Student: The target is a sigma-70 family RNA polymerase sigma factor from Acetobacteraceae, or possibly one domain of it.

Target sequence: MPYETVDIERPVTEQATDRGLRAALAGLLPELRAFARFLCGSRTEADDLVQEALARTLRSLDDRTEPVEDLRAWCLAVIRNVFHEQLRARKREANRLRDAVPEEPRAPPQETPGQMRDLARALATLPPLLREAVILVGAQGLSHAEAAAVCGVPVGTIKARVSRGRKLLAETLGSVTC

The starting design, a 72-residue minibinder: MIKYLIKLGIWLLKFLLKKGNFKKAKKIIDLLKFLIEELKEDDPEGDDLVKEFKKLVRIYRRKFRRYRRRRR

The predicted pose of the binder on its target:
Amino acid sequence: MPYETVDIERPVTEQATDRGLRAALAGLLPELRAFARFLCGSRTEADDLVQEALARTLRSLDDRTEPVEDLRAWCLAVIRNVFHEQLRARKREANRLRDAVPEEPRAPPQETPGQMRDLARALATLPPLLREAVILVGAQGLSHAEAAAVCGVPVGTIKARVSRGRKLLAETLGSVTC
Amino acid sequence: MIKYLIKLGIWLLKFLLKKGNFKKAKKIIDLLKFLIEELKEDDPEGDDLVKEFKKLVRIYRRKFRRYRRRRR
Repeated sequence: MPYETVDIERPVTEQATDRGLRAALAGLLPELRAFARFLCGSRTEADDLVQEALARTLRSLDDRTEPVEDLRAWCLAVIRNVFHEQLRARKREANRLRDAVPEEPRAPPQETPGQMRDLARALATLPPLLREAVILVGAQGLSHAEAAAVCGVPVGTIKARVSRGRKLLAETLGSVTC
Repeated sequence: MIKYLIKLGIWLLKFLLKKGNFKKAKKIIDLLKFLIEELKEDDPEGDDLVKEFKKLVRIYRRKFRRYRRRRR
């Protein structure tokens, strides 16, 4: 019998924390993917965004001696931060190329009223700061205080963004069926 | 993904019902009926969303009936 109980002496605390973190992240994955999909509008971009956010989260939390109180909020904040980094990078590239005025190319002609994806499409029409606030509160169920923490802004700012974004979203959806 | 769209729709519907915007509330109700048909059968969270949606439809009908009476 080469081994009997030698592995019992592993640092249980470190292994349990690491395995627990990965299990918790796996449990959050559907929610994180949904948030990223609503922000990006592209499945591929959203998947890359989540993957980068998970990598950052694992690196940041491997050093901690105390667990994160709100892993969900942490991961949402990292996704949000990576997304805005990518938006800033796109703006810098567009400015260097001096392409046509920043008229976002409104994609294909409207062809089918009553599409099932009207809500997701309406989200994509919101300015990014309003879009994230509406998603965090309306789809993800965060309180205004929790969403403010994720976005790194005062609660009053989130309240204003949610109010504005909800109104615009309702207006956009109201016009889609006609 | 579909469940989060339904949650967002319910959140909007609650807002519209509070404001008394019955025209847009009806449009959201019709959209939610469509989204709910895409839910998987074995999904307890989905079942809870359907329950909440049905409750909001009853609230819509009650409030809309009152709205019509007051316009007489």

What is the site like?

Tutor: It is helical and largely nonpolar. The binder's first helix runs from the target's Ala34 and Phe38, past Leu119 and Gly138, to Arg166 and Leu169. Its second helix reaches the target's Met116, Leu173 and Gly174. All structures here, and every gain, loss or tie, are computational estimates rather than measurements.

Student: In the first trial, does Y4F/K24R/F34W cost any binding?

Tutor: Yes, predicted binding falls. The binder's Phe4 keeps the tyrosine's contacts, its Arg24 hydrogen-bonds to the backbone of target Ala170, and its Trp34 shifts from target Met116 to Gln115. These contacts don't explain the loss. The starting design remains the parent, the best so far, on which each trial builds.

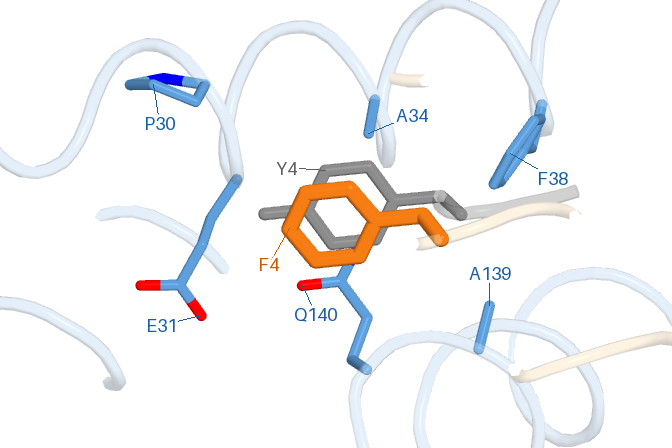
Y4F beside target Glu31, Ala34, Phe38 and Gln140, with the old side chain gray, the new one orange and target residues blue. Throughout, dashed lines are the polar contacts of just the one model drawn; the text goes by what most predictions agree on, which may be fewer bonds.

Student: Would you keep L12Y/L16M/F34Y or drop it?

Tutor: Drop it; predicted binding suffers badly. The binder's Tyr12 trades target Arg166 for Ala170 and Leu173, while its Ile28 loses Leu173 and its Tyr34 leaves Met116. Met16, like the binder's leucine before it, only grazes the target. A ring may be too bulky at position 12.

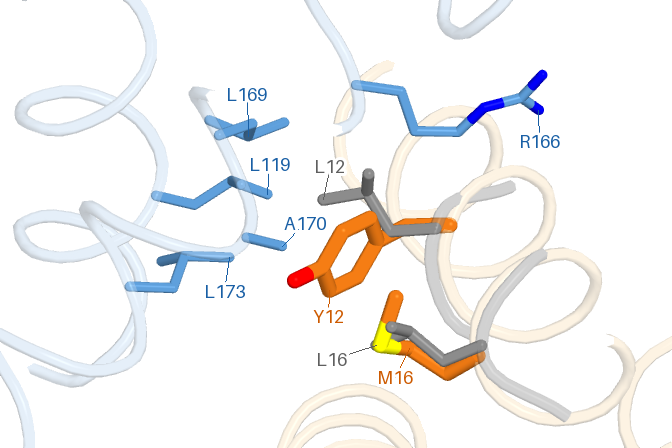
L12Y and L16M with target Arg166, Leu169, Ala170 and Leu173.

Student: How does K27V/I28V/F34K affect the bound state?

Tutor: It is predicted to be stabilised, so this becomes the parent. The binder's Val27 gives up a hydrogen bond to target Gly174 but rests against Leu173 and Gly174. Its Val28 only skims Leu173, and its Lys34 leaves Met116. Meanwhile its Lys24 gains hydrogen bonds to the target backbone at Glu171 and Leu173. Smaller side chains may let the second helix settle better, but no mutation is isolated.

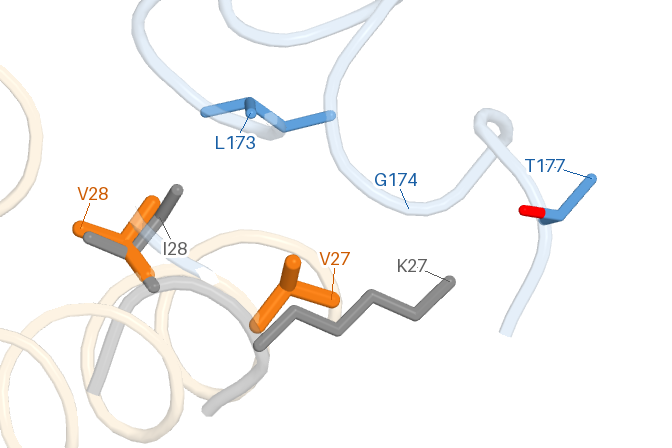
K27V and I28V near target Leu173 and Gly174.

Student: Is L12H/K24E/L31H beneficial?

Tutor: No, it is computed to be highly detrimental. The binder's His12 loses target Arg166, and its His31 loses Leu173. Its Glu24 swaps the lysine's backbone hydrogen bonds for a bond to target Gly174. Polar rings probably suit this nonpolar patch poorly, and lysine better complements the carbonyls at a helix's end.

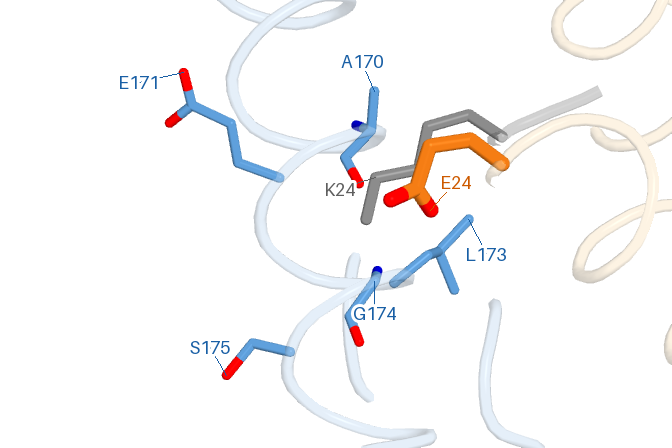
K24E with target Ala170, Glu171, Leu173 and Gly174.

Student: Is binding preserved with L8Y/G9F/L31Q?

Tutor: No, predicted binding drops sharply, and no reliable complex emerges. In the parent, the binder's Leu8 nestles among target Leu119, Leu123, Gly138 and Ala139, with its Gly9 close to Leu119. Aromatic rings there plausibly crowd the interface, and glutamine makes binder position 31 polar beside target Leu173.

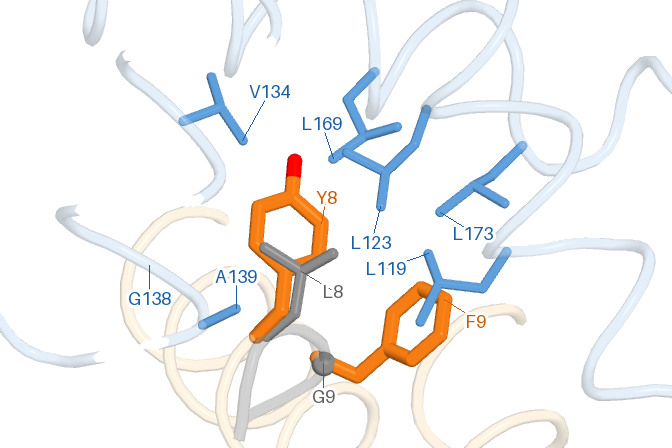
L8Y and G9F laid onto the parent's pose, with target Leu119, Leu123, Gly138 and Ala139.

Student: Does L5K/F15A/K34I cost us anything?

Tutor: No, predicted binding holds, and the parent stays. The binder's Lys5 loses target Leu119 and Ala120 but keeps Phe38 and forms a salt bridge with Asp118, which may compensate. Its Ala15 still touches target Arg166, and position 34 remains off the interface.

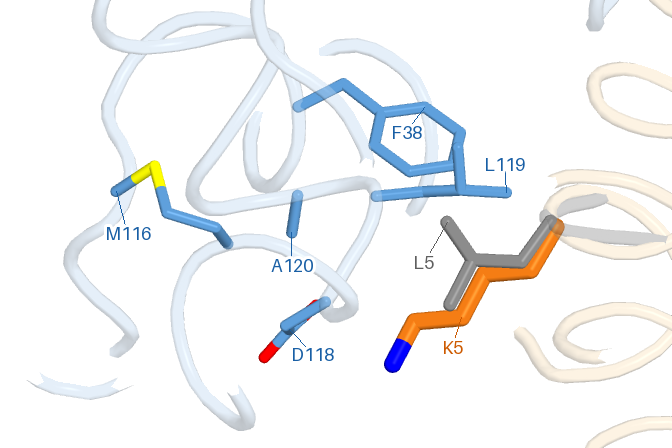
L5K with target Phe38, Asp118, Leu119 and Ala120.

Student: Would you keep M1K/L8R/L12R?

Tutor: Drop it; predicted binding suffers severely, with no credible bound arrangement. The binder's Met1 lay on target Ala34, Arg37 and Phe38, and its leucines covered target Leu119, Leu123 and Leu169. Burying positive charges there, near target Arg37 and Arg166, is probably costly.

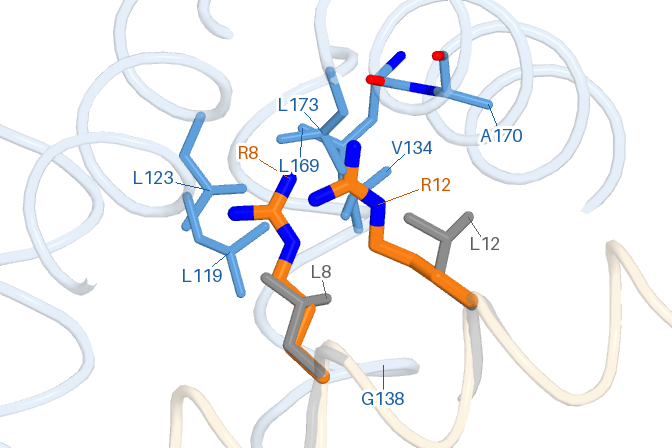
L8R and L12R laid onto the parent's pose, with target Leu119, Leu123, Leu169 and Leu173.

Student: What does L8A/K24S/L31F do to the bound state?

Tutor: It is essentially unaltered in the prediction, so the parent stands. The binder's Ala8 retains only target Ala139, but its Phe31 spreads over Met116 through Leu119 and still reaches Leu173, perhaps making up the difference. Its Ser24 hydrogen-bonds to the target backbone at Ala170 and Gly174.

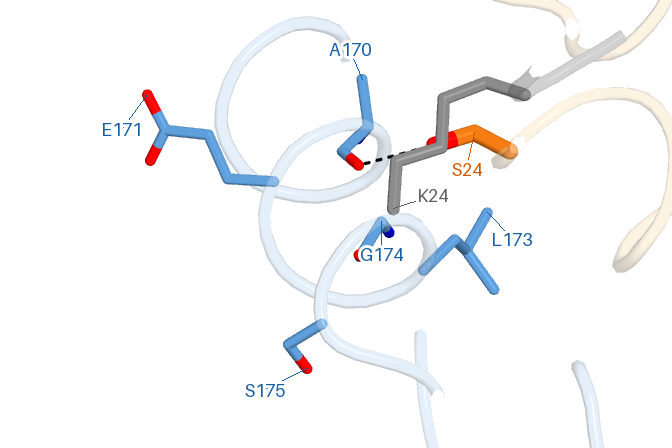
K24S with target Ala170, Glu171, Leu173 and Gly174.

Student: Can Y4E/L16F/E38K be regarded as beneficial?

Tutor: No, it is predicted to be detrimental. The binder's Glu4 loses target Glu31 and Gln140, and its Lys24 loses hydrogen bonds to target Glu171 and Leu173. Its Phe16 gains a firmer contact with target Ala170, while position 38 makes no lasting contact. The cost could come from either helix.

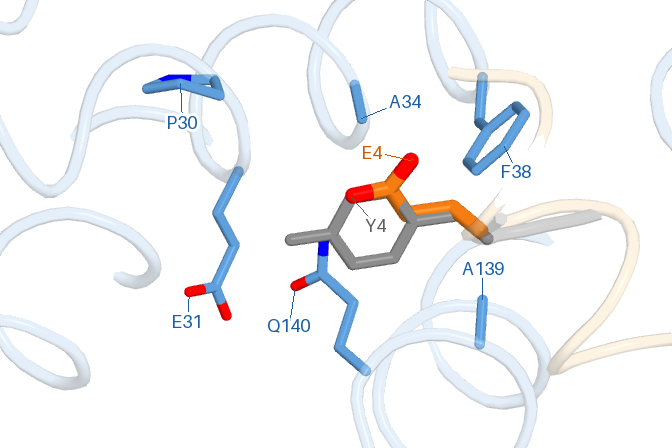
Y4E with target Glu31, Ala34, Phe38 and Gln140.

Student: Does binding survive M1K/F15L/E38M?

Tutor: It is reduced, by the prediction. The binder's Leu15 keeps target Arg166 and its Met38 gains Met116, but its Lys1 leaves Ala34, Arg37 and Phe38. Repulsion from target Arg37 may contribute, as may binder Lys24 losing target Ala170.

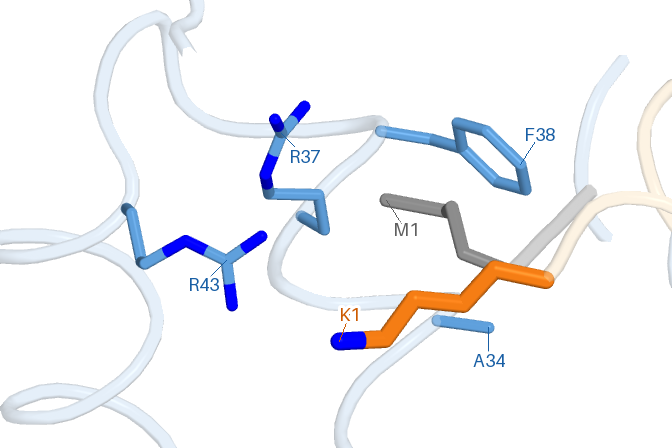
M1K with target Ala34, Arg37 and Phe38.

Student: Is there a cost to Y4E/L5G/W11F?

Tutor: No, computed binding holds, leaving the parent in place. The binder's Glu4 touches target Ala34 and Ala139, its Gly5 has only glancing contacts, and its Phe11 keeps the tryptophan's partners except Val134. A new backbone hydrogen bond from binder Leu8 to target Gly138 suggests a closer approach that offsets the lost packing. So Glu4 is tolerable in some company.

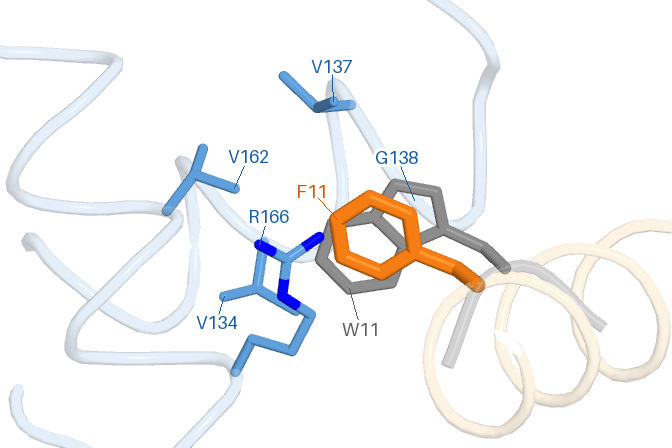
W11F with target Val134, Val137, Gly138, Val162 and Arg166.

Student: Keep or drop M1I/Y4K/K24S?

Tutor: Drop it; predicted binding suffers. The binder's Ile1 keeps the methionine's partners, but its Lys4 holds only target Phe38 and sits near the like charge of target Arg72, a plausible penalty. Its Ser24 hydrogen-bonds only to target Ala170.

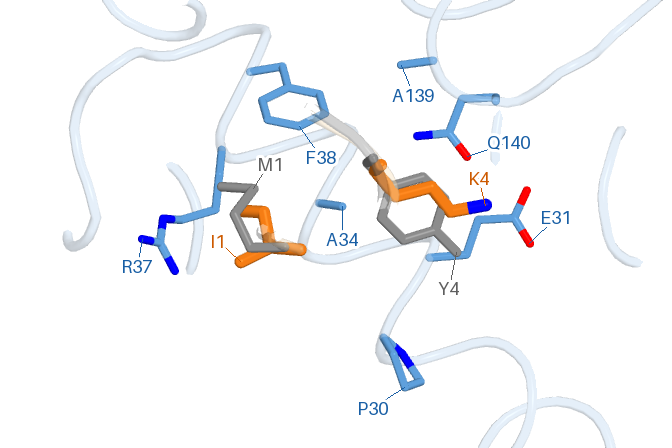
Y4K and M1I with target Glu31, Ala34, Arg37 and Phe38.

Student: How would you characterise the impact of L16D/K23D/V27K?

Tutor: The modelled bound state is about as stable as before, so the parent stays. Neither binder aspartate makes steady contact, and the restored Lys27 hydrogen-bonds to target Gly174 again. This hints that valine there wasn't essential to the earlier gain.

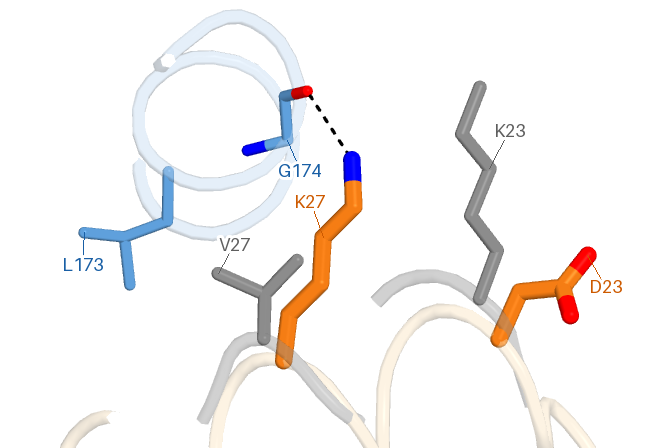
V27K and K23D near target Leu173 and Gly174.

Student: Does L8Y/K24Y/K34Y help engage the target?

Tutor: No, it is predicted to be very detrimental, with no trustworthy placement of the binder. Its Leu8 sat against target Gly138, and its Lys24 bonded to the target backbone. Both variants with Tyr8 fare this way, which points to crowding there without proving it.

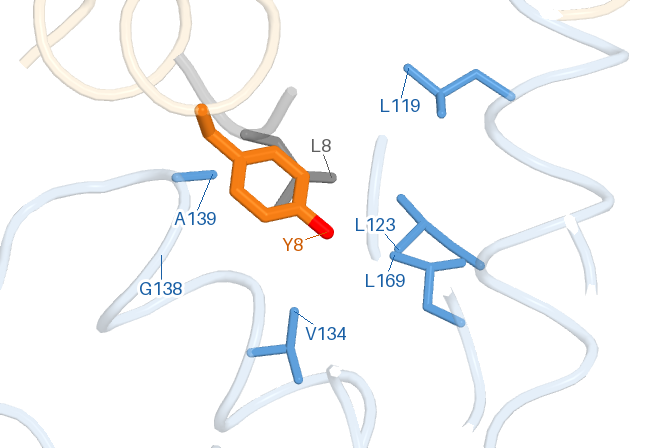
L8Y laid onto the parent's pose, with target Leu119, Leu123, Gly138 and Ala139.

Student: Is binding preserved with L5A/L12V/F15Y?

Tutor: Preserved and improved, in the prediction, making this the parent. The binder's Ala5 trades target Phe38, Leu119 and Ala120 for Met116. Its Val12 leaves Arg166 and meets Leu169, Ala170 and Leu173, and its Tyr15 extends from Arg166 to Lys167 and Ala170. Binder Trp11 gains a backbone hydrogen bond with Arg166, though Lys24 loses some of its bonds. Tyr12 reached the same target residues as Val12, so compact size may matter more than the partners, but the mutations share the credit.

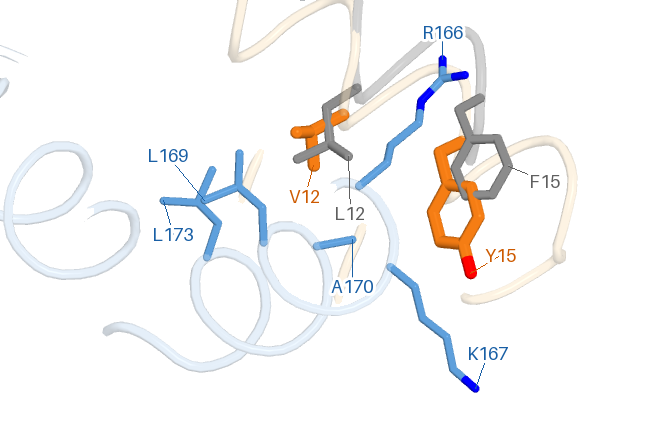
L12V and F15Y with target Arg166, Lys167, Leu169, Ala170 and Leu173.

Student: Does L8H/Y15W/L31E cost any binding?

Tutor: Yes, a great deal of predicted binding is lost. The binder's His8 adds target Val134 and Ile135 while losing Leu169, but probably buries a polar ring in nonpolar surroundings. Its Glu31 approaches the like charge of target Asp118, and its Trp15 keeps the tyrosine's partners. Touching more residues needn't mean fitting better.

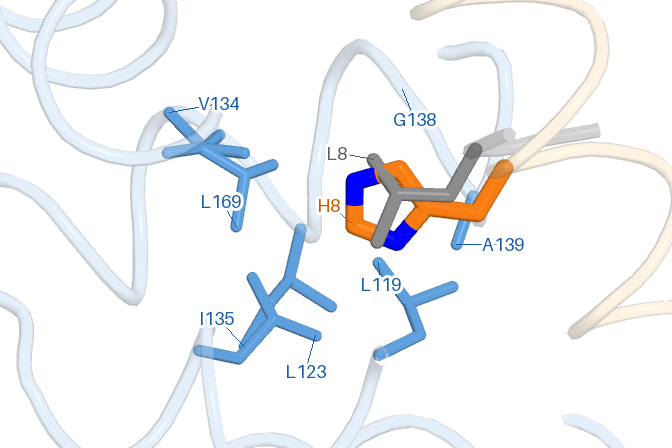
L8H with target Leu119, Leu123, Val134, Ile135, Gly138 and Ala139.

Student: Which design is best overall?

Tutor: The one carrying K27V/I28V/F34K and L5A/L12V/F15Y. Its interface is confidently modelled, and it is predicted to bind better than the start.

Final sequence: MIKYAIKLGIWVLKYLLKKGNFKKAKVVIDLLKKLIEELKEDDPEGDDLVKEFKKLVRIYRRKFRRYRRRRR

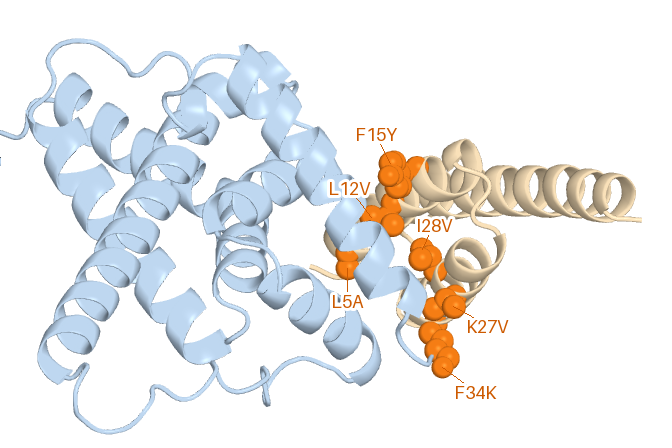
The final complex, with the target pale blue, the binder pale orange and side chains that differ from the start as orange spheres.

Student: What does this target want from a binder?

Tutor: The predictions favor a first helix with compact nonpolar residues at its centre: leucine at binder position 8, against target Leu119, Leu123 and Gly138, and valine or leucine at 12, against target Leu169. Aromatics flank them, with binder Trp11 on target Val137, Val162 and Arg166, and Tyr15 along Arg166 and Lys167. Binder Met1 and Tyr4 cover the target's Ala34 and Phe38, while position 5 can be small.

On the second helix, they favor a nonpolar residue at 31, with valines at 27 and 28 and lysine at 24 fitting near the target's Leu173 and Gly174. Binder position 34 needs no contact.

They disfavor rings or arginine at binder positions 8 and 12, lysine at 1 or 4, and polar or acidic residues at 31. Since mutations always come in groups, each of these preferences is an inference.